Engineer: The target is a DNA-binding ferritin-like protein of the Dps family, from Saccharothrix coeruleofusca: MGIRDIIEGKKHWRAHVARVKALPPDYRIVYGEIQKYFFKVGPVNLPDGRLLSGIVDFFEEGAAAGRPVLELVGHDVAAFCDDLIKDSPTYTDIYRASLGGEPGKTS

The starting design is a 71-residue minibinder: SPSLDNIIEALKELIIKQIMYLIIDIYEYKNNKPDKEEILKEIAFDLDMLTLLIKLYIPVVKLKEEQEQNQ

Co-folded model of the target and the binder:
């Protein structure tokens, strides 16, 4: 991992932030709630950035179609988020496994 | 435990990367007046992500240690 990779990563993140800022206000508010929720739940795939960028892709399409944001995600934003990560382990799942020392990790 | 070793190494690389992002953001905060509010938001995000990565790293290391002791 070199300095060039770090600089490119910052550029990619800043481009992502710019896409969020370009969304309509209702979309920006819901995106903020989704980001907060994922940092609280801690799905293991959060750090690679694809989960958040995929949400922005989805929101850009809905905004371009003139749809209200709650039509896209429903009125229960947490339920929408839980469905997106239902097949991903979370840091809580890993932490519980480390405390129990159990041989299996199935839910 | 090769799969846990791969996860641990990936988390180490992500942690180092996130520390470097934080260092860059702090440097820019000190030297870039027009963007200071936005740079503070980026610093907050860098800290939230680093916190998450550490929360993932610690139990994964514990789990690997337990699996090796149970061989």
């Amino acid at each position: 991992m070199g300095i060039r990779d770090i600089i490119e990563g910052k550029k990619h993140w800043r481009a992502h932030v710019a896409r969020v800022k370009a969304l309509p206000p209702d979309y920006r508010i819901v995106y903020g709630e989704i980001q907060k929720y994922f940092f609280k739940v801690g799905p293991v795939n959060l750090p690679d950035g694809r989960l958040l960028s995929g949400i922005v892709d989805f929101f850009e399409e809905g905004a371009a179609a003139g749809r209200p944001v709650l039509e896209l995600v429903g009125h229960d934003v947490a339920a929408f988020c839980d469905d997106l990560i239902k097949d991903s382990p979370t840091y809580t799942d890993i932490y519980r496994a480390s405390l129990g020392g159990e041989p299996g990790k199935t839910s | 435990s090769p799969s846990l070793d791969n996860i641990i190494e990936a988390l180490k690389e992500l942690i180092i990367k996130q520390i470097m992002y934080l260092i860059i953001d702090i440097y820019e905060y000190k030297n870039n007046k027009p963007d200071k509010e936005e740079i503070l938001k980026e610093i907050a995000f860098d800290l939230d992500m680093l916190t998450l990565l550490i929360k993932l790293y610690i139990p994964v290391v514990k789990l690997k240690e337990e699996q090796e002791q149970n061989q």

Where do they meet?

Analyst: The binder's first helix lies against target M1, I6, G9 and K10. Its second runs across target W13 and F39, over the loop from G42 to P47, and on to Y91, I94, Y95 and S98. Acidic binder residues pair with target K10, R14 and K21. These structures, and every rise or fall in binding, come from computation and have not been checked by measurement.

Engineer: What happens to the starting design with M49S and V60K?

Analyst: Computed binding goes down sharply. In the second helix, M49 rests on target F39 and P47, and V60 on target I94. The mutant has no reliable pose, but a short polar serine and a charged lysine plausibly make poor substitutes at these hydrophobic contacts.

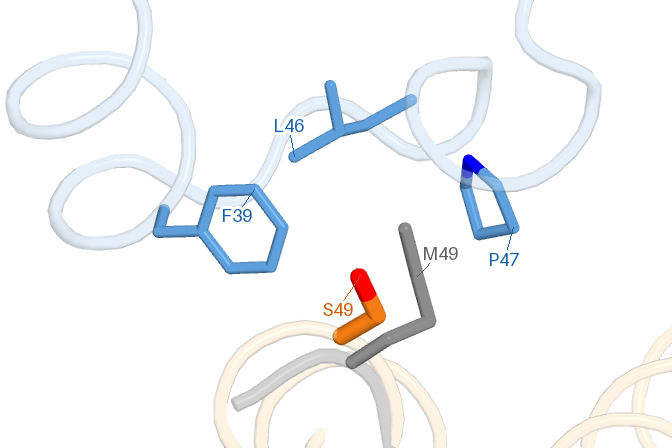
M49S is laid onto the earlier pose near target F39, L46 and P47, with the old side chain gray, the new one orange and target residues blue. Here and below, any dashes link polar atoms that lie close in one sampled model; a bond that most other predictions lack is treated as absent in the text.

Engineer: And M49N with V60Y, at the same positions?

Analyst: Predicted affinity again decreases greatly, and the binder cannot be placed with confidence. Asparagine would bring a polar amide to target F39 and P47, while tyrosine may be too bulky beside target I94. Either swap could be responsible. The starting design remains the running best.

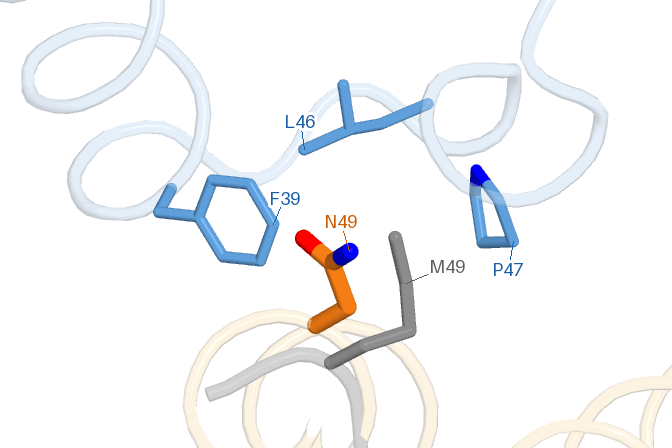
M49N is overlaid on the earlier pose beside target F39, L46 and P47.

Engineer: How about D25A, P34M and K55W?

Analyst: Computed binding goes up, making this mutant the running best. In the first helix, A25 gives up aspartate's salt bridges to target K10 and R14. M34, in the binder's loop, grazes target R14, and W55 lies on target Y91 as the lysine did. Binder Y21 gains a backbone hydrogen bond with target K10, and binder E42 moves its packing from target R14 to W13. The D25 bridges look dispensable here, though no single swap can take the credit.

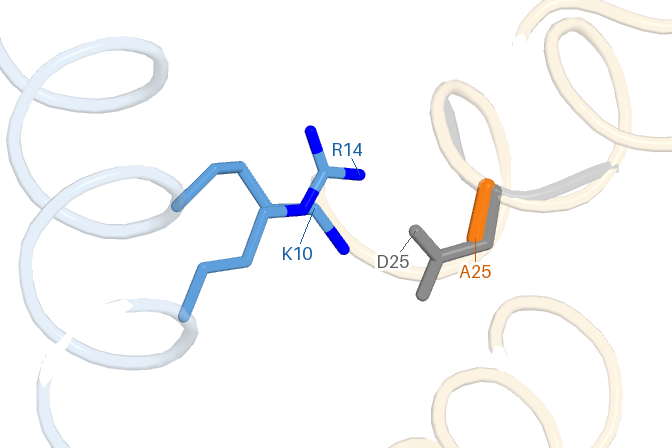
D25A is shown with target K10 and R14.

Engineer: Carrying those forward, what do Y21W, E28K, K62S and L63E do?

Analyst: They bring a large decrease in predicted affinity, with no dependable pose. In the running best, Y21 fits against target I6, G9 and K10, E28 pairs with target R14, and K62 and L63 meet target S98. Lysine at 28 would face a like charge, and tryptophan might crowd the tyrosine's site, but their effects cannot be separated.

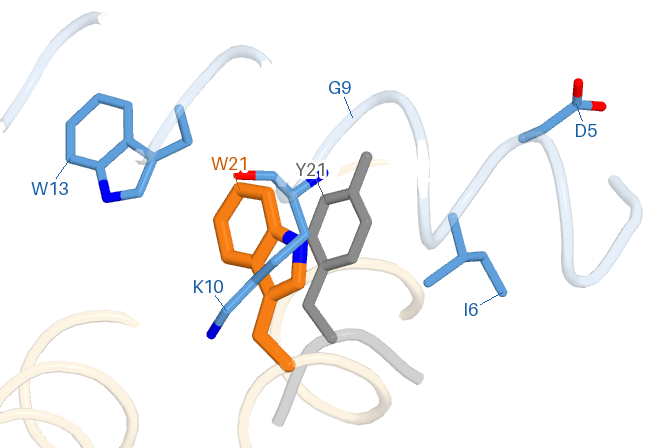
Y21W appears among target D5, I6, G9, K10 and W13.

Engineer: What about K17M with M34S?

Analyst: Computed binding goes far down, and the mutant's placement is uncertain. K17 had lain along target M1 and I6, whereas M34 only brushed target R14. Methionine could seemingly replace lysine's nonpolar stem, so the old contacts do not explain a loss this large.

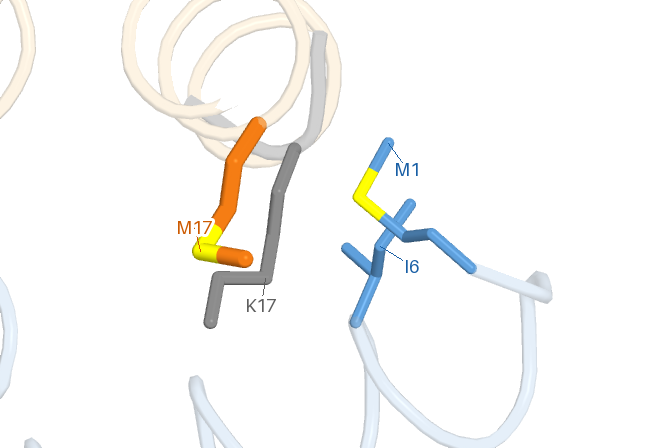
K17M is shown beside target M1 and I6.

Engineer: Suppose the swaps are E13F, Y21Q, L52F and L63F.

Analyst: Predicted affinity decreases steeply. F13 settles on target M1 and F52 adds target P47, but Q21 loses target G9, F63 loses target A97, and binder P59 leaves target I94. Q21 keeps the backbone hydrogen bond, so the missing ring may matter: glycine leaves an exposed patch of helix that a flat ring can cover.

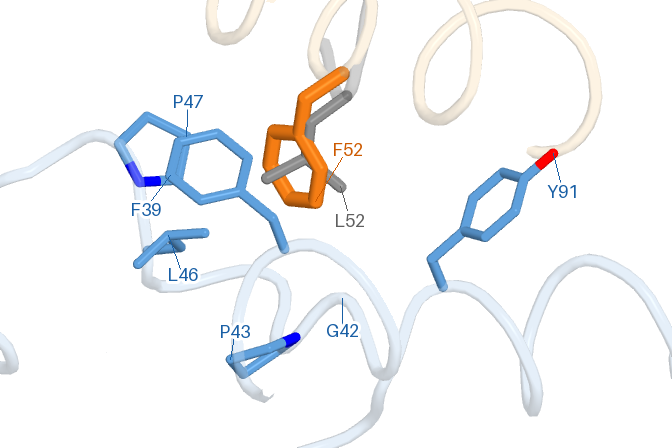
L52F is drawn with target F39, G42, P43, L46, P47 and Y91.

Engineer: What comes of W55K with E68D?

Analyst: Computed binding is essentially unchanged, and the running best keeps W55 and E68. The restored lysine still lies on target Y91, and neither acid at 68 makes a lasting contact, though binder L52 loses target F39. This suggests that tryptophan contributed little to the earlier gain.

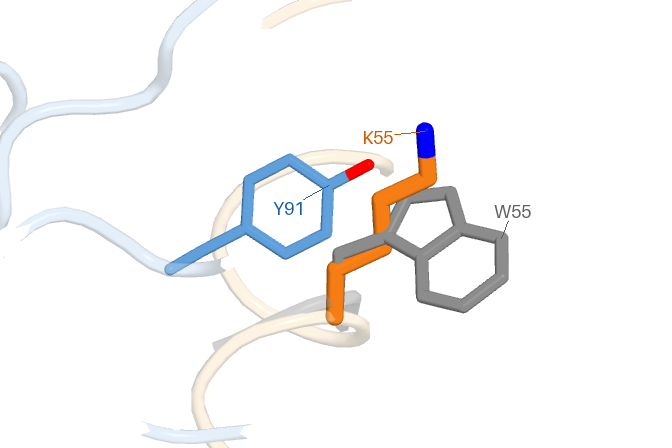
W55K is shown next to target Y91.

Engineer: And I24K, F45N and L63F?

Analyst: Computed binding goes down heavily, leaving no trustworthy pose. F45 had been seated against target W13, Q35 and F39, and I24 against target I6. Asparagine cannot reproduce that aromatic packing, and lysine puts charge near a nonpolar residue. Both are plausible causes, and L63F may also contribute.

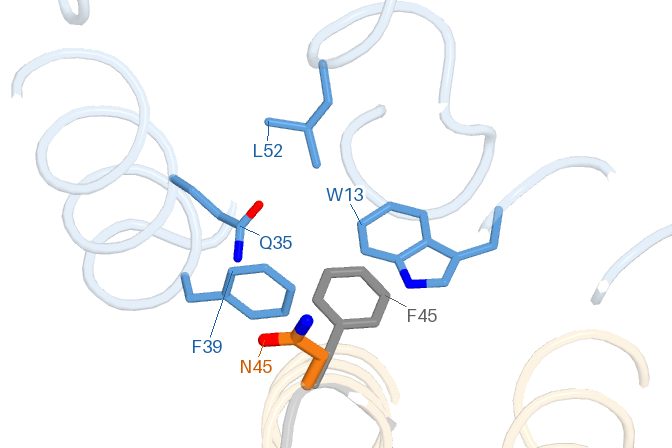
F45N is laid onto the earlier pose among target W13, Q35, F39 and L52.

Engineer: How does the mutant with E28S, M34I, I39N and L63I fare?

Analyst: Its predicted affinity decreases. S28 offers target R14 a hydrogen bond in place of a salt bridge, while positions 34 and 39 lose their light touch on that arginine. I63 keeps target S98 but loses A97. Binder Y21 also loses its backbone hydrogen bond, and binder L52 its contact with target F39, so several small losses may add up.

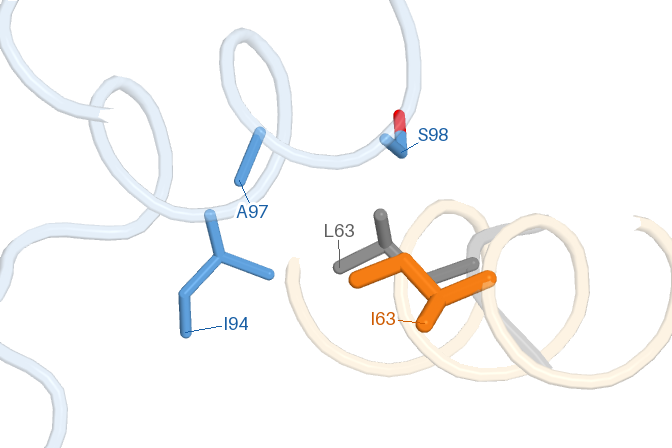
L63I appears with target I94, A97 and S98.

Engineer: What if E28I is paired with K62N?

Analyst: Predicted affinity decreases by a wide margin. Isoleucine cannot form the salt bridge to target R14, and N62 lets go of target S98. The binder shifts, losing the contacts of its L52 with target F39 and its V60 with target I94. The missing charge at 28 is a reasonable suspect, although it is not isolated.

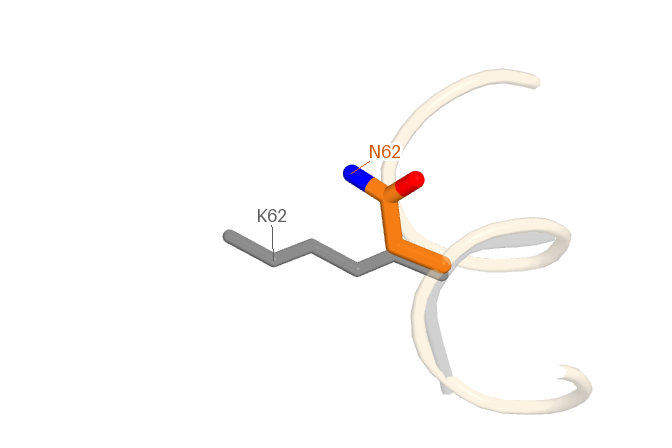
K62N is shown with the old binder laid onto the new pose and no target residue near enough to draw.

Engineer: What about E13Y, W55F, L56H and P59T?

Analyst: Computed binding holds about level, so these swaps are not kept. Y13 gains packing on target M1, and binder L63 reaches target Y95. Meanwhile F55 leaves target Y91, H56 loses target V44, and T59 trades target I94 and Y95 for Y91. Binder V60 and K62 lose contacts too. This stretch seems to tolerate some rearrangement.

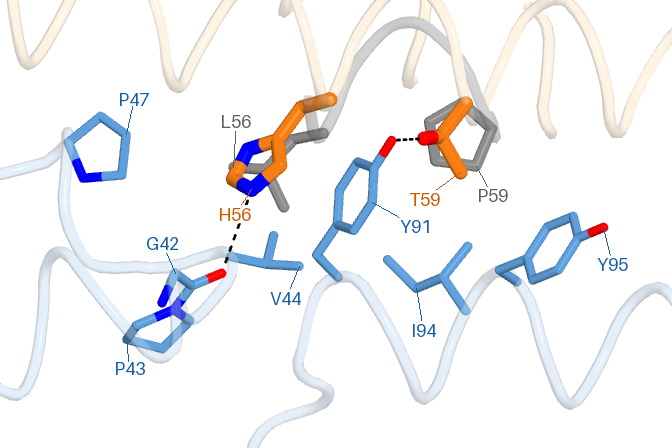
L56H and P59T are drawn with target G42, P43, V44, P47, Y91, I94 and Y95.

Engineer: And I16M together with L53A?

Analyst: There is a large decrease in predicted affinity, and no convincing pose emerges. I16 had rested on target M1 and L53 on target P47. Alanine is probably too short to cover the proline ring, while methionine at 16 stays hydrophobic but is more flexible.

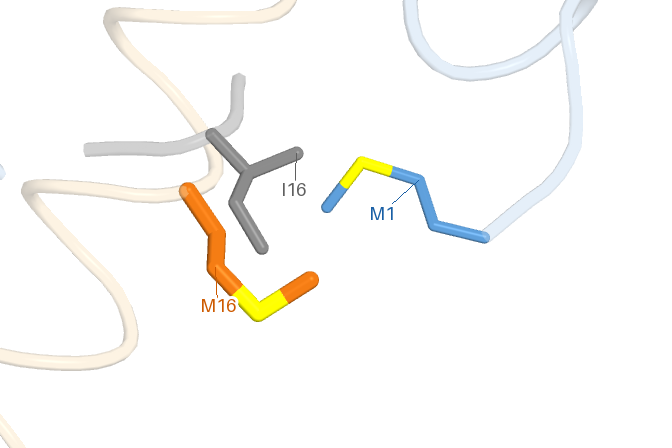
I16M is shown beside target M1.

Engineer: What follows from E13P, A25W, V60Y and E66I?

Analyst: Computed binding goes down drastically, with the binder's position unresolved. Of the replaced residues, only V60 had a substantial contact, with target I94. Proline could disrupt the first helix, and the large rings at 25 and 60 could crowd the interface.

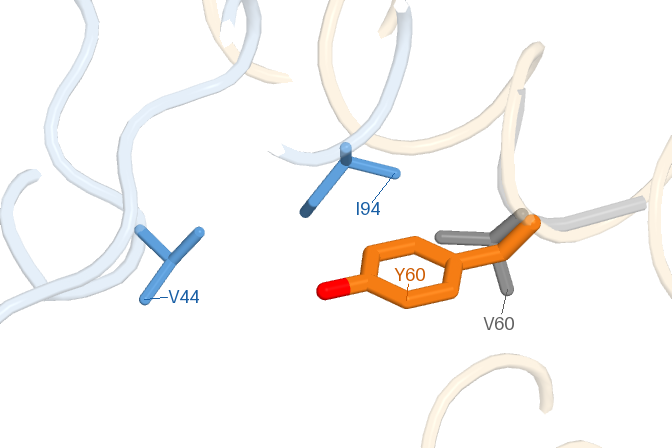
V60Y is overlaid on the earlier pose near target V44 and I94.

Engineer: How do E28N, W55F and L63R compare with the running best?

Analyst: Predicted affinity decreases greatly. Neutral N28 only skims target R14, F55 comes off target Y91, and R63 retains just a faint contact with target A97. Binder M34 packs closer to target R14, but binder K62 leaves target S98. Once again, losing the E28 salt bridge accompanies a poorer prediction.

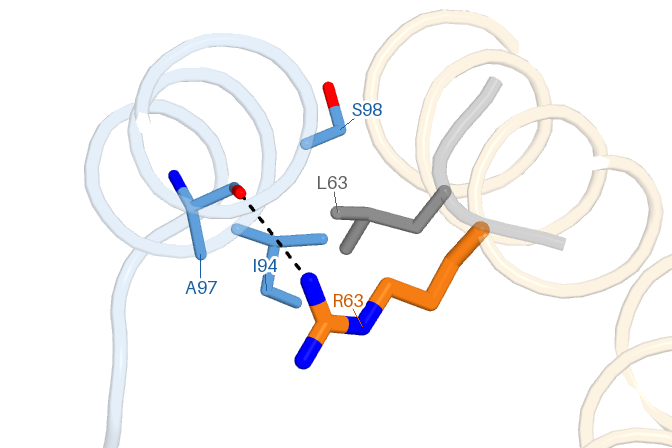
L63R is drawn with target I94, A97 and S98.

Engineer: What about Y21D and D48V?

Analyst: Computed binding goes a long way down, and the pose becomes unreliable. Aspartate at 21 replaces the ring covering target I6 and G9 with a short charged group, a likely cost. D48 had touched target F39, and the effect of valine there is unknown.

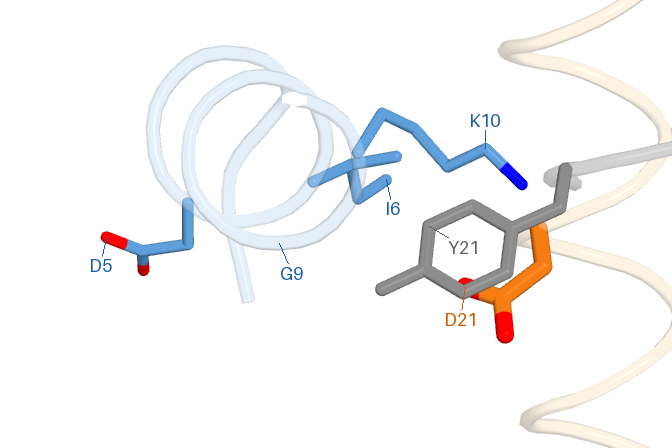
Y21D appears beside target D5, I6, G9 and K10.

Engineer: And L56Q with K62A?

Analyst: Predicted affinity increases, and this mutant becomes the running best. Leucine had packed against target V44 and Y91. Glutamine keeps the latter contact and hydrogen-bonds to the backbone of target P43, while A62 releases target S98. The binder shifts, bringing its L4 onto target Y95 and its I7 onto target Y91 and Y95, as its P59 and V60 lose their packing. A polar partner for the loop backbone may help, though the swaps are not separated.

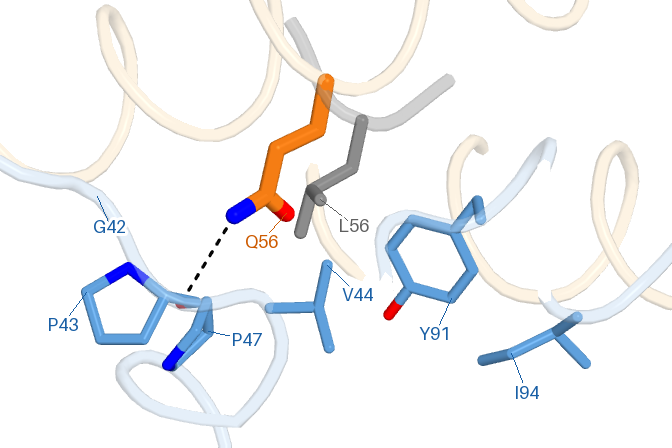
L56Q is shown with target G42, P43, V44, P47, Y91 and I94.

Engineer: On that design, what do I7Q, D48K, L52H and P59S do?

Analyst: Computed binding goes up, and all four swaps are carried forward. The pose shifts again. H52 keeps leucine's contacts with target G42, L46 and P47, adds target F39 and Y91, and takes over from binder Q56 in bonding to the backbone of target P43. Where proline only grazed target T92, S59 hydrogen-bonds to the backbone of target Y91 and nestles against that residue, I94 and Y95. K48 stays on target F39, and Q7 leaves the interface. Histidine may suit the loop by combining a ring with a hydrogen-bond donor, and removing proline may steady the helix.

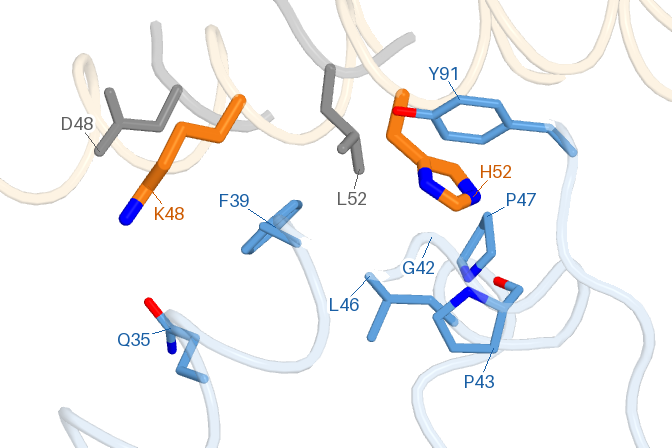
L52H and D48K are drawn with target Q35, F39, G42, P43, L46, P47 and Y91.

Engineer: What happens with A25S, E42T and L53A?

Analyst: Predicted affinity decreases sharply. T42 loses glutamate's salt bridges to target K10 and R14 and most of its contact with target W13, and A53 no longer reaches target P47. A new hydrogen bond from S25 to target K10, with some added packing elsewhere, apparently cannot compensate.

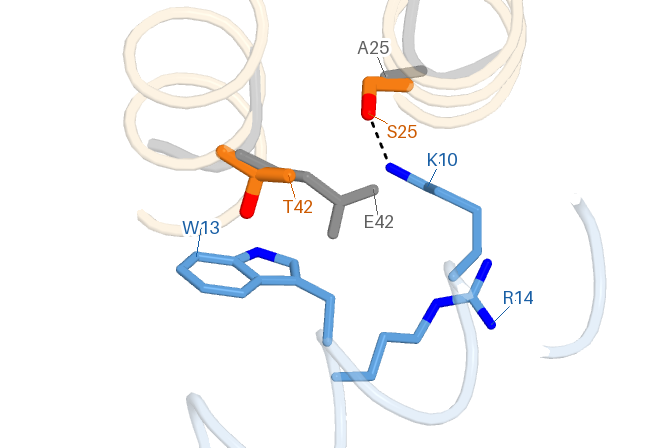
E42T and A25S appear with target K10, W13 and R14.

Engineer: Which design is best overall?

Analyst: The one combining D25A, P34M, K55W, L56Q, K62A, I7Q, D48K, L52H and P59S, whose predicted affinity is far above the starting design's: SPSLDNQIEALKELIIKQIMYLIIAIYEYKNNKMDKEEILKEIAFDLKMLTHLIWQYISVVALKEEQEQNQ

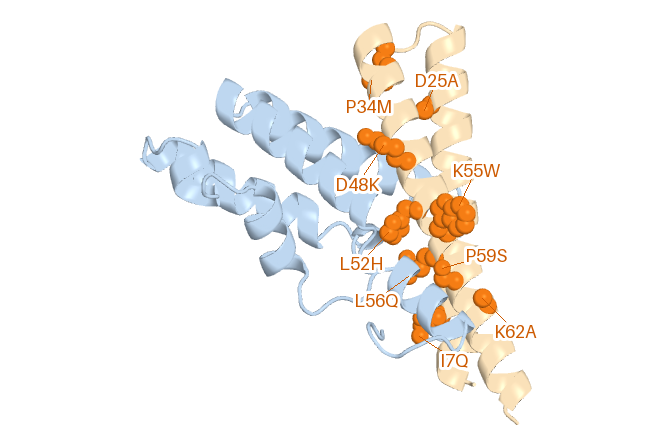
The whole final complex shows the target in pale blue and the binder in pale orange, with side chains that differ from the start as orange spheres.

Engineer: So what does this target want from a binder?

Analyst: The predictions favor a hydrophobic face: an aromatic Y21 over target I6 and G9, F45 against target W13 and F39, and long nonpolar M49 and L53 around target P47. Alongside it, they favor acids at binder 28 and 42 for target R14 and K10, with binder E38 and D46 supplying further salt bridges. Near target P43 and Y91, they favor side chains that both pack and hydrogen-bond to backbone, as H52 and S59 do, with Q56 packing nearby. Binder position 55 appears more forgiving.

They disfavor mutants that shrink the hydrophobic anchors or make them polar, remove the acids at 28 or 42, put bulk or charge at 60, or replace L63. Because every mutant combines swaps, each of these preferences is an inference.